Designing a nanobody against an Enterobacterales prophage protein

Target prophage protein: MNLKEVVKGMCKAYPGGREAMAGALGMTVTQFNNNLYEKNGCRFFEVSELEAMEDISNTSLLADYFARRRGALLVDVPHLEELDRVDLFSRAMRTSAARGQVDQIIEQALEDGVIERHEAEEIMVHHRRHLAAREEEIAAIITLFSRKKK

Starting nanobody, numbered sequentially along the chain: DVQLVESGGGLVHPGGSLRLSCAASGRTISGFAMGWFRQAPGKDREFVAAITAGGSRTYYADSVQGRFTISRDNDKNSVYLQMNSLKPEDTAVYYCAAKPPSSYSIDSDPLDYWGRGTQVTVSS

Predicted complex (target, then binder):
């Protein structure tokens, strides 16, 4: 996967597609395509334009591309307001349940003796959900026992 | 599972102002990217403005830059479009749109929520 495919994915994710994305960047579709395909002496998009497309499409496709280049995974970081109620037992149960779903999907995929590409993608989706649940649990523990201003 | 209802449209003279509101129900939109689009008779729907989920960044079509301002109020689960210095070419049905966070997969289908629209007419 390359940056051209990332931009195409962000356009696909955005309401109104490539035309709307071009409009959001202050471009005609022709100008957008020139940047995308590097035609007519145009360079590919600037970093700020890539960030704008990710922002308005509300995806993490650009961040995920760079993480994968480094052999890393993205993990969502919880908002502080979403941690305003701490129920550590319930969060630990959610983490355990998410882990169990990953294990069940792996077991099902291995029934055929081969993990197909679509099965590998499904495993990774659930794995990222488990990582996000664990990150929320850890953030809640830290929040609960951190010194508060008062 | 999100329903969007636009309001605040109407008839206004050139140079006037209107404020559009988009009220969301069903789910909180705090994690959603929000936007306004418009469609004039006989034309395709076009981008007008967008605001990020956190509200920190806004984006505008060239034709409205400097005249329109998008904002959001997560406490009221609402998004607004302040339209100043209105011109006859701004006449259109204005739609609110919401985009929830997407998965990391490029092949995911887009999931968009649209309002029913509100008419804005700019005429002498």
């Amino acid at each position: 996967m390359n940056l051209k495919e990332v931009v195409k994915g962000m356009c696909k994710a955005y309401p109104g597609g490539r035309e709307a994305m071009a409009g959001a960047l202050g471009m005609t579709v022709t100008q957008f395509n020139n940047n995308l395909y590097e035609k007519n002496g145009c360079r590919f998009f600037e970093v700020s334009e890539l960030e704008a497309m990710e922002d308005i499409s509300n995806t993490s496709l650009l961040a995920d591309y760079f993480a994968r280049r480094r052999g890393a995974l993205l993990v969502d970081v919880p908002h502080l307001e979403e941690l305003d109620r701490v129920d550590l037992f319930s969060r630990a149960m959610r983490t355990s349940a998410a882990r169990g779903q990953v294990d069940q999907i792996i077991e099902q995929a291995l029934e055929d003796g081969v993990i197909e590409r679509h099965e590998a993608e499904e495993i990774m989706v659930h794995h990222r959900r488990h990582l996000a649940a664990r990150e929320e649990e850890i953030a809640a523990i830290i929040t609960l026992f951190s010194r508060k201003k008062k | 599972d999100v329903q969007l209802v636009e309001s605040g449209g109407g008839l206004v003279h050139p140079g006037g102002s209107l404020r559009l509101s988009c009220a969301a129900s069903g789910r909180t939109i705090s994690g959603f990217a929000m936007g306004w689009f418009r469609q004039a008779p006989g034309k395709d729907r076009e981008f007008v403005a967008a605001i990020t989920a956190g509200g920190s960044r806004t984006y505008y079509a060239d034709s409205v830059q400097g005249r329109f301002t998008i904002s959001r109020d997560n406490d009221k689960n609402s998004v607004y479009l302040q339209m100043n210095s209105l011109k006859p070419e701004d006449t259109a049905v204005y739609y609110c749109a919401a985009k929830p966070p997407s998965s990391y997969s490029i092949d995911s289908d887009p999931l968009d929520y649209w309002g029913r629209g509100t008419q804005v007419t700019v005429s002498s």

All structures and binding changes described here are computational predictions, not measurements.

Candidate 1. With A50L in CDR2 and D112G in CDR3, predicted binding trails that of the starting design, our first template. Leu50 meets the target's Ile56, as alanine did, while Gly112 gives up the contact with target Pro15. The binder's Phe47 also loses target Tyr14 and Ala20, and its Pro110 loses Ala13. The larger leucine may disturb the neighboring packing, but the two effects cannot be separated. The template stays.

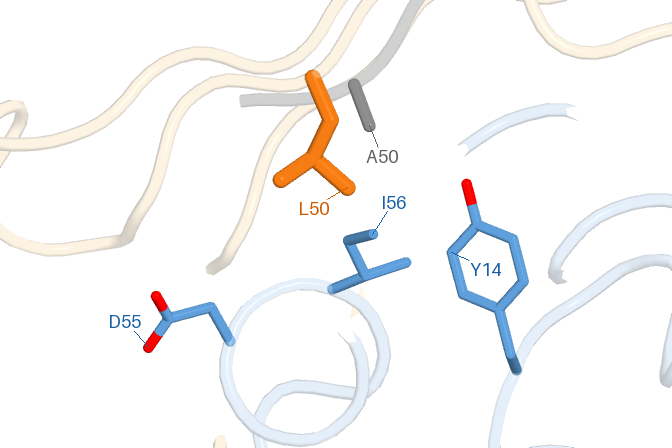
A50L beside target Tyr14, Asp55 and Ile56, with the old side chain gray, the new one orange and target residues blue. Here and below, any dashes link polar atoms that lie close in one sampled model; the description keeps to bonds found in a majority of the models.

Candidate 2. After T52N in CDR2, the modelled interface is plausibly more stable. Both threonine and asparagine rest against Asp55, on a target helix. An amide is a reasonable neighbor for a carboxylate, but no new hydrogen bond appears, so the contacts leave the gain unexplained. Asn52 enters the template.

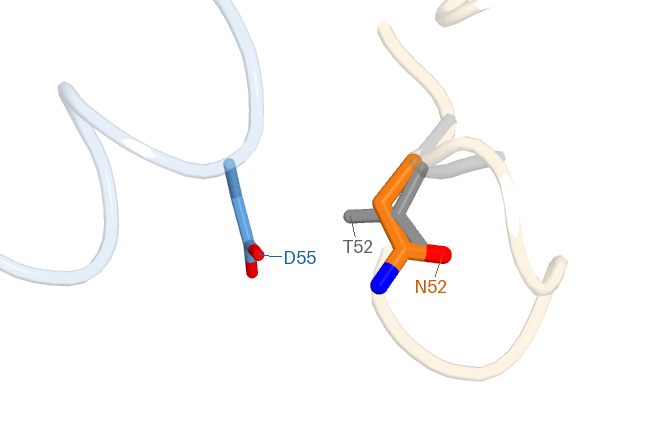
T52N next to target Asp55.

Candidate 3. With P110E in CDR3, affinity is estimated to be close to the template's. Proline leans on the target's Ala13, whereas glutamate finds no lasting partner; meanwhile the binder's Ile106 picks up target Gly9. The proline contact seems dispensable, or the new one offsets its loss. The edit is not kept.

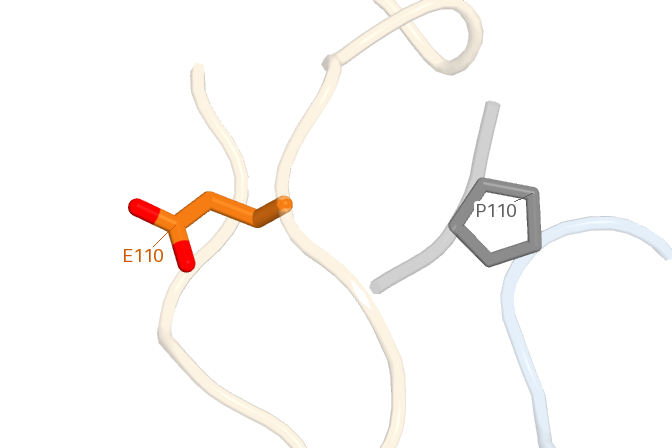
P110E, with the old binder overlaid on the new pose and no target residue near enough to draw.

Candidate 4. Predicted affinity after A33H in CDR1, R57K in CDR2 and P110E in CDR3: greatly reduced. In the template, Ala33 touches the target's Asn58 and Arg57 forms a salt bridge with its Asp55. The variant has no reliable pose from which to read new contacts. Since P110E alone is tolerated, suspicion falls on the other edits: histidine may be too bulky, or lysine may not reproduce arginine's geometry. The template stands.

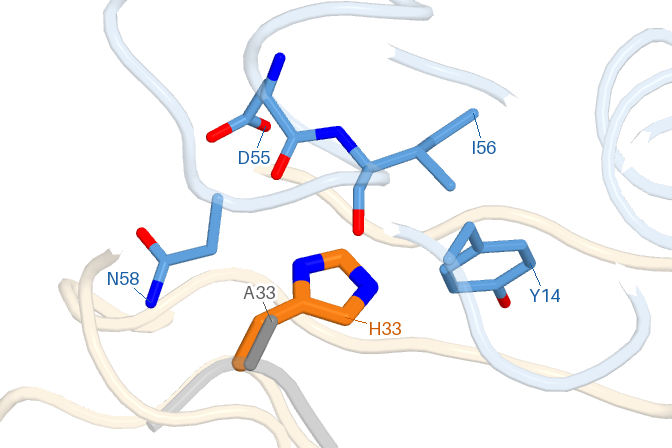
A33H among target Tyr14, Asp55, Ile56 and Asn58.

Candidate 5. F32L in CDR1 and P100L in CDR3 are together predicted to reduce affinity. Both positions only graze the target's Asn58, before and after, so direct contacts offer no explanation. Losing an aromatic ring or a rigid proline might change how the loops are supported. Neither edit is retained.

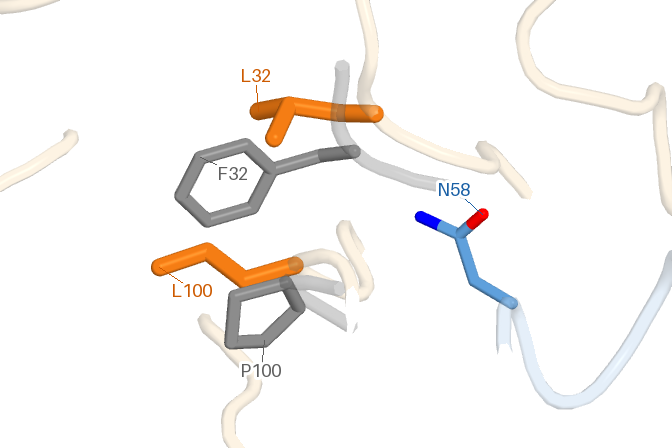
F32L and P100L near target Asn58.

Candidate 6. With Y59T in CDR2 and Y104K in CDR3, predicted binding falls far behind the template's. Tyr59 covers the target's Ala52, Asp55 and Ile56 and hydrogen-bonds to Asp55. Tyr104 lies against target Ser60, Leu74 and Arg128 and hydrogen-bonds to Asp76. The variant cannot be placed with confidence. Threonine may be too short to cover the helix, and lysine would bring positive charge near Arg128; either could matter. We keep the template.

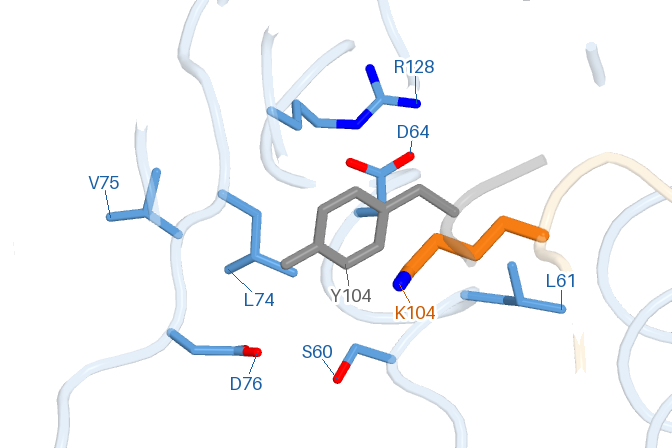
Y104K with target Ser60, Leu61, Asp64, Leu74, Val75, Asp76 and Arg128.

Candidate 7. After F32Y in CDR1, Y59R in CDR2 and D109I in CDR3, the modelled interface is plausibly far less stable. No dependable pose emerges. Of the original residues, Phe32 only brushes target Asn58 and Asp109 has no steady partner, which makes Tyr59 the natural suspect. Charged arginine may suit the nonpolar surface of target Ala52 and Ile56 poorly, though this edit is not tested alone. All three are dropped.

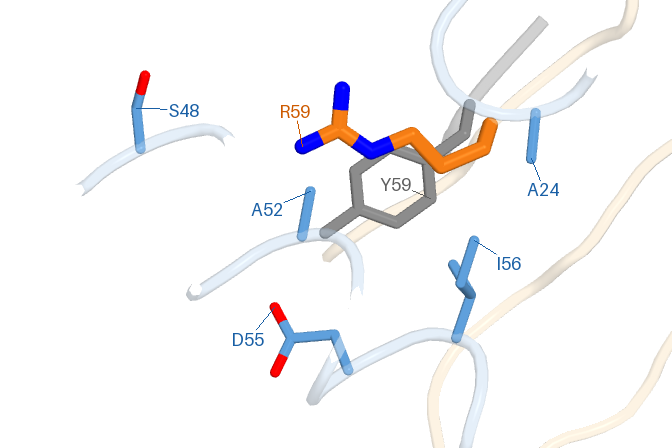
Y59R facing target Ala24, Ser48, Ala52, Asp55 and Ile56.

Candidate 8. With R57Y in CDR2 and K99S in CDR3, affinity is estimated to be much lower than the template's. Tyrosine cannot form Arg57's salt bridge with target Asp55. Serine lacks the long carbon chain of Lys99, which contacts target Ala13 and Asn58 while its backbone hydrogen-bonds to Asn58. Either loss could contribute, but the variant's placement is too uncertain to tell. The template is unchanged.

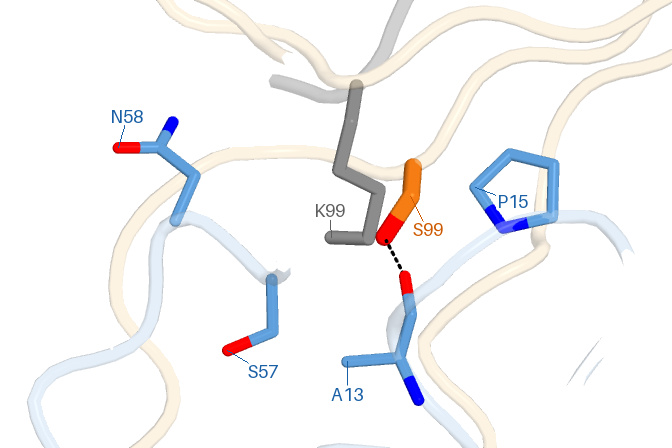
K99S with target Ala13, Pro15, Ser57 and Asn58.

Candidate 9. Predicted affinity after P101H in CDR3: essentially unchanged. Proline skims the target's Asn58, whereas histidine settles against it and hydrogen-bonds to target Ser60. However, the binder's Tyr104 loses its hydrogen bond to target Asp76. The gain and loss may cancel, which is why we look beyond the edited residue. Pro101 stays.

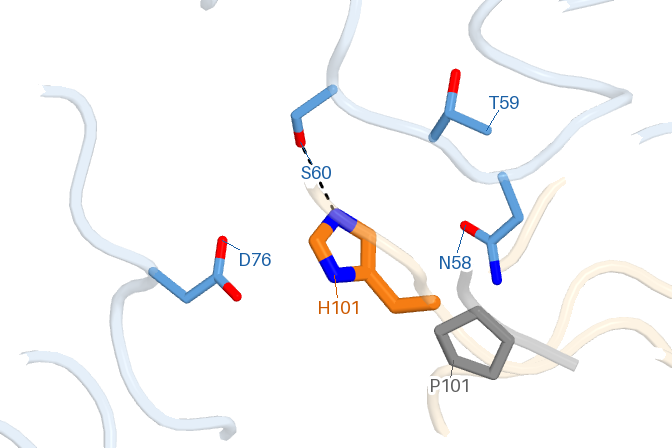
P101H beside target Asn58, Thr59, Ser60 and Asp76.

Candidate 10. D112E in CDR3 is predicted to preserve the template's affinity. The longer side chain keeps both the negative charge and the contact with Pro15, in a target loop. The binder's Lys99 gains a hydrogen bond to the backbone of target Ser57, with no evident benefit. Extra length alone seems to offer little, and the edit is set aside.

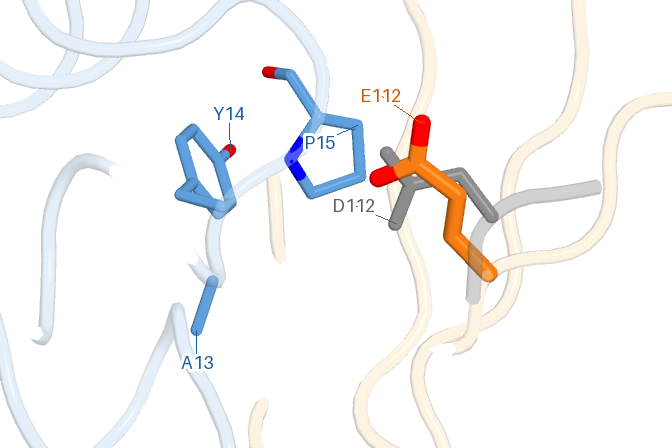
D112E near target Ala13, Tyr14 and Pro15.

Candidate 11. With K99V and D112N, both in CDR3, predicted binding surpasses the template's. Val99 gives up lysine's contact with target Ala13 but nestles against Tyr14, Pro15, Ser57 and Asn58, keeping the backbone hydrogen bond to Asn58. Asn112 stays on target Pro15 and adds a hydrogen bond to the Ala13 backbone, and the binder's Asp109 gains a salt bridge with target Lys12. Valine plausibly suits the nonpolar rings, while an amide can donate a hydrogen bond that a carboxylate cannot. The credit belongs to the pair, and both enter the template.

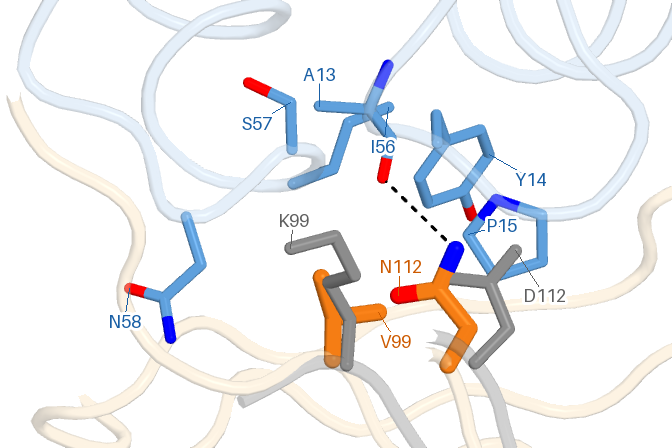
K99V and D112N with target Ala13, Tyr14, Pro15, Ile56, Ser57 and Asn58.

Candidate 12. After Y59L in CDR2 with S103T and S105Y in CDR3, the modelled interface is plausibly much less stable. Leucine removes the hydroxyl that bonds to target Asp55. Ser103 lies at the fringe of target Ser60, Leu61 and Asp76, and Ser105 at the fringe of Leu61. A large tyrosine might not fit at that edge, but without a trustworthy pose we cannot assign blame. The template stays.

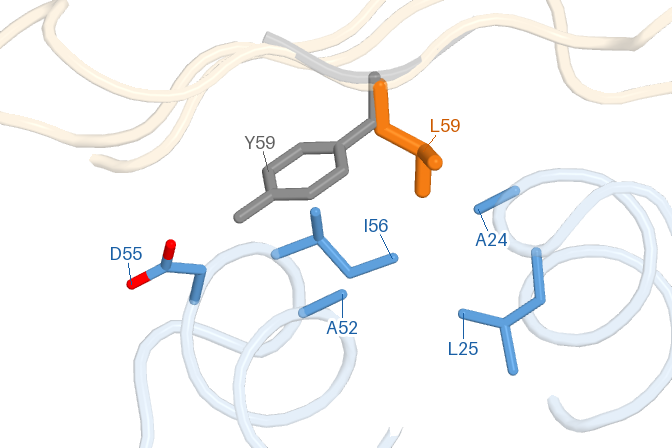
Y59L, overlaid on the earlier design's pose, with target Ala24, Leu25, Ala52, Asp55 and Ile56.

Candidate 13. With Y59L in CDR2 and S102R and S103T in CDR3, affinity is estimated to be higher than the template's. Leu59 gives up target Asp55 but joins a nonpolar patch of Ala24, Ala52 and Ile56. Arg102 keeps serine's backbone-to-backbone hydrogen bond with target Asn58 and also reaches Ala13, contacting it and hydrogen-bonding to its backbone. Thr103 has no steady partner. Elsewhere, the binder's Ala33 gains target Ile56 and its Arg57 gains Ala52, while its Ile106, Asp109 and Pro110 release Met1, Lys12 and Ala13, respectively. Candidate 12 shares Y59L and S103T, so the contrast suggests that Tyr105 harms, Arg102 helps, or both. All three edits are carried forward.

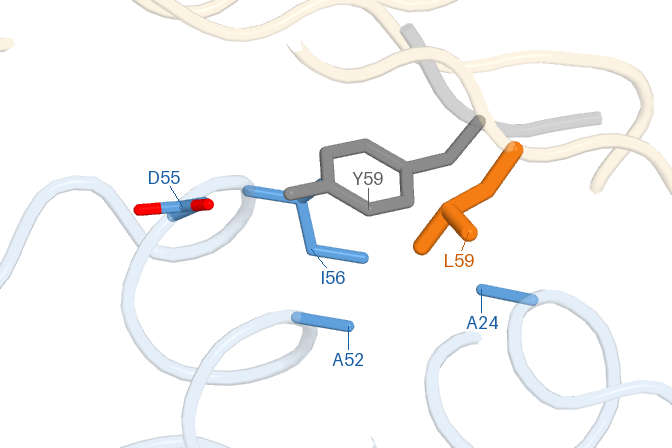
Y59L against target Ala24, Ala52, Asp55 and Ile56.

Candidate 14. Predicted affinity after A50F in CDR2 and P110F in CDR3: sharply reduced. Phe50 still touches target Ile56, and Phe110 reaches target Lys12 and Ala13, which proline does not in this template. Yet the binder's Ala33 loses Ile56, and its Phe47 loses Tyr14 and Ala20. Phe47 suffers the same loss in candidate 1, suggesting that bulk at position 50 pries this surface apart, although both candidates carry a second edit. The template stands.

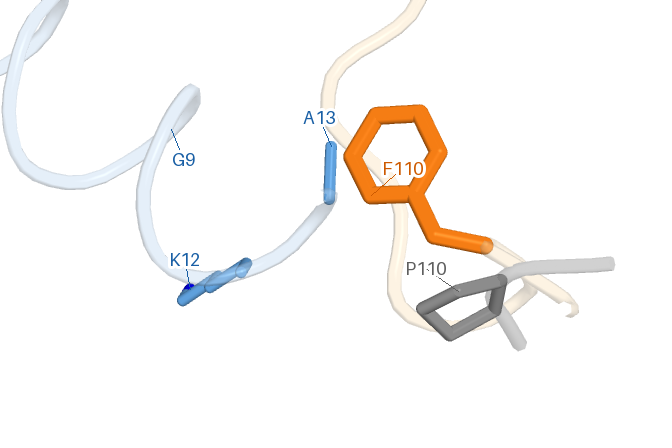
P110F beside target Gly9, Lys12 and Ala13.

Candidate 15. V99A and P101L, both in CDR3, are together predicted to reduce affinity greatly. The variant has no well-defined pose. Alanine probably fills less of the space that Val99 occupies among target Tyr14, Pro15, Ser57 and Asn58. Pro101 makes only glancing contact with Asn58, and its replacement by histidine is tolerated in candidate 9, so V99A is the likelier cause, though unproven. Neither is kept.

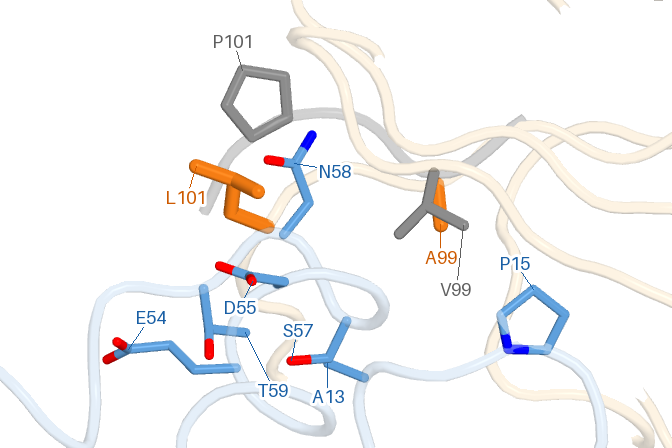
V99A and P101L, overlaid on the earlier design's pose, with target Ala13, Pro15, Glu54, Asp55, Ser57, Asn58 and Thr59.

Candidate 16. With Y104W in CDR3, predicted binding resembles the template's. Tyrosine here lies against target Leu74 and Arg128 and hydrogen-bonds to the Leu74 backbone. Tryptophan keeps both packing partners and adds Asp64, but loses the hydrogen bond. Either aromatic ring seems to serve, and Tyr104 remains.

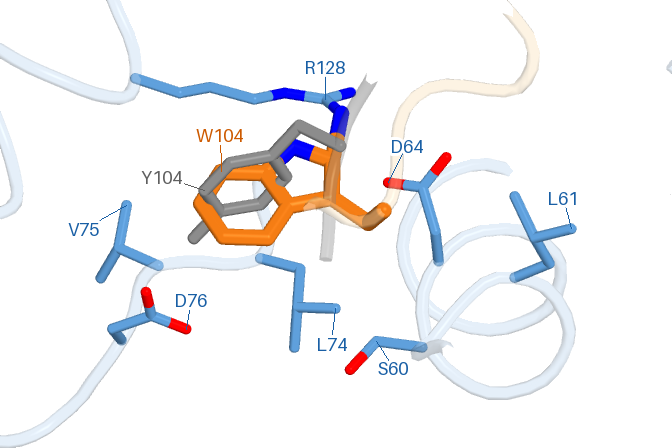
Y104W with target Ser60, Leu61, Asp64, Leu74, Val75, Asp76 and Arg128.

The best design overall is candidate 13, carrying T52N, Y59L, K99V, S102R, S103T and D112N. It is predicted to bind far better than the starting nanobody, with moderate confidence in the modelled interface.

Final nanobody: DVQLVESGGGLVHPGGSLRLSCAASGRTISGFAMGWFRQAPGKDREFVAAINAGGSRTLYADSVQGRFTISRDNDKNSVYLQMNSLKPEDTAVYYCAAVPPRTYSIDSDPLNYWGRGTQVTVSS

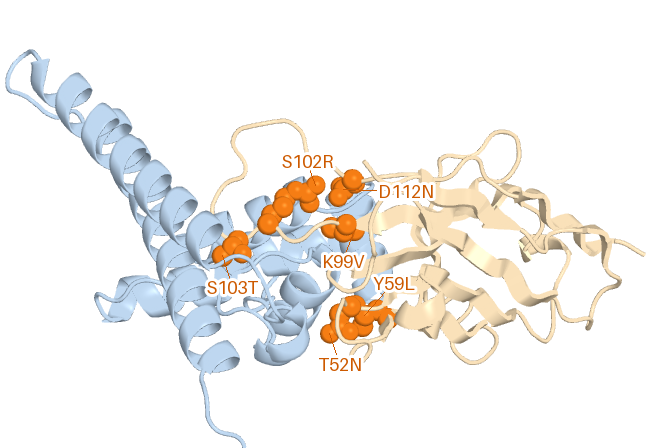
The whole final complex, with the target pale blue, the binder pale orange and side chains that differ from the start as orange spheres.

For this target, the predictions favor nonpolar packing supported by hydrogen bonds to the backbone. The binder's framework residues Phe37, Phe47 and Trp114, never edited here, together cover the target surface around Tyr14, Pro15 and Ala20. Along the target helix bearing Ala52, Asp55 and Ile56, the favored binder has small alanines at 33 and 50, asparagine at 52, a salt-bridging arginine at 57, and a sizeable hydrophobic side chain at 59, leucine or tyrosine.

In CDR3, the predictions favor valine at 99 against target Tyr14 and Pro15, hydrogen-bond donors at 102 and 112 that reach the Ala13 backbone, and an aromatic ring at 104 beside Leu74 and Arg128. The backbones of binder residues 31, 99 and 102 hold target Asn58.

The predictions argue against bulk at binder positions 33, 50 and 105, very small residues at 99 and 112, threonine or arginine at 59, lysine at 104, and replacing Arg57. These warnings all come from combined edits, so each remains an inference.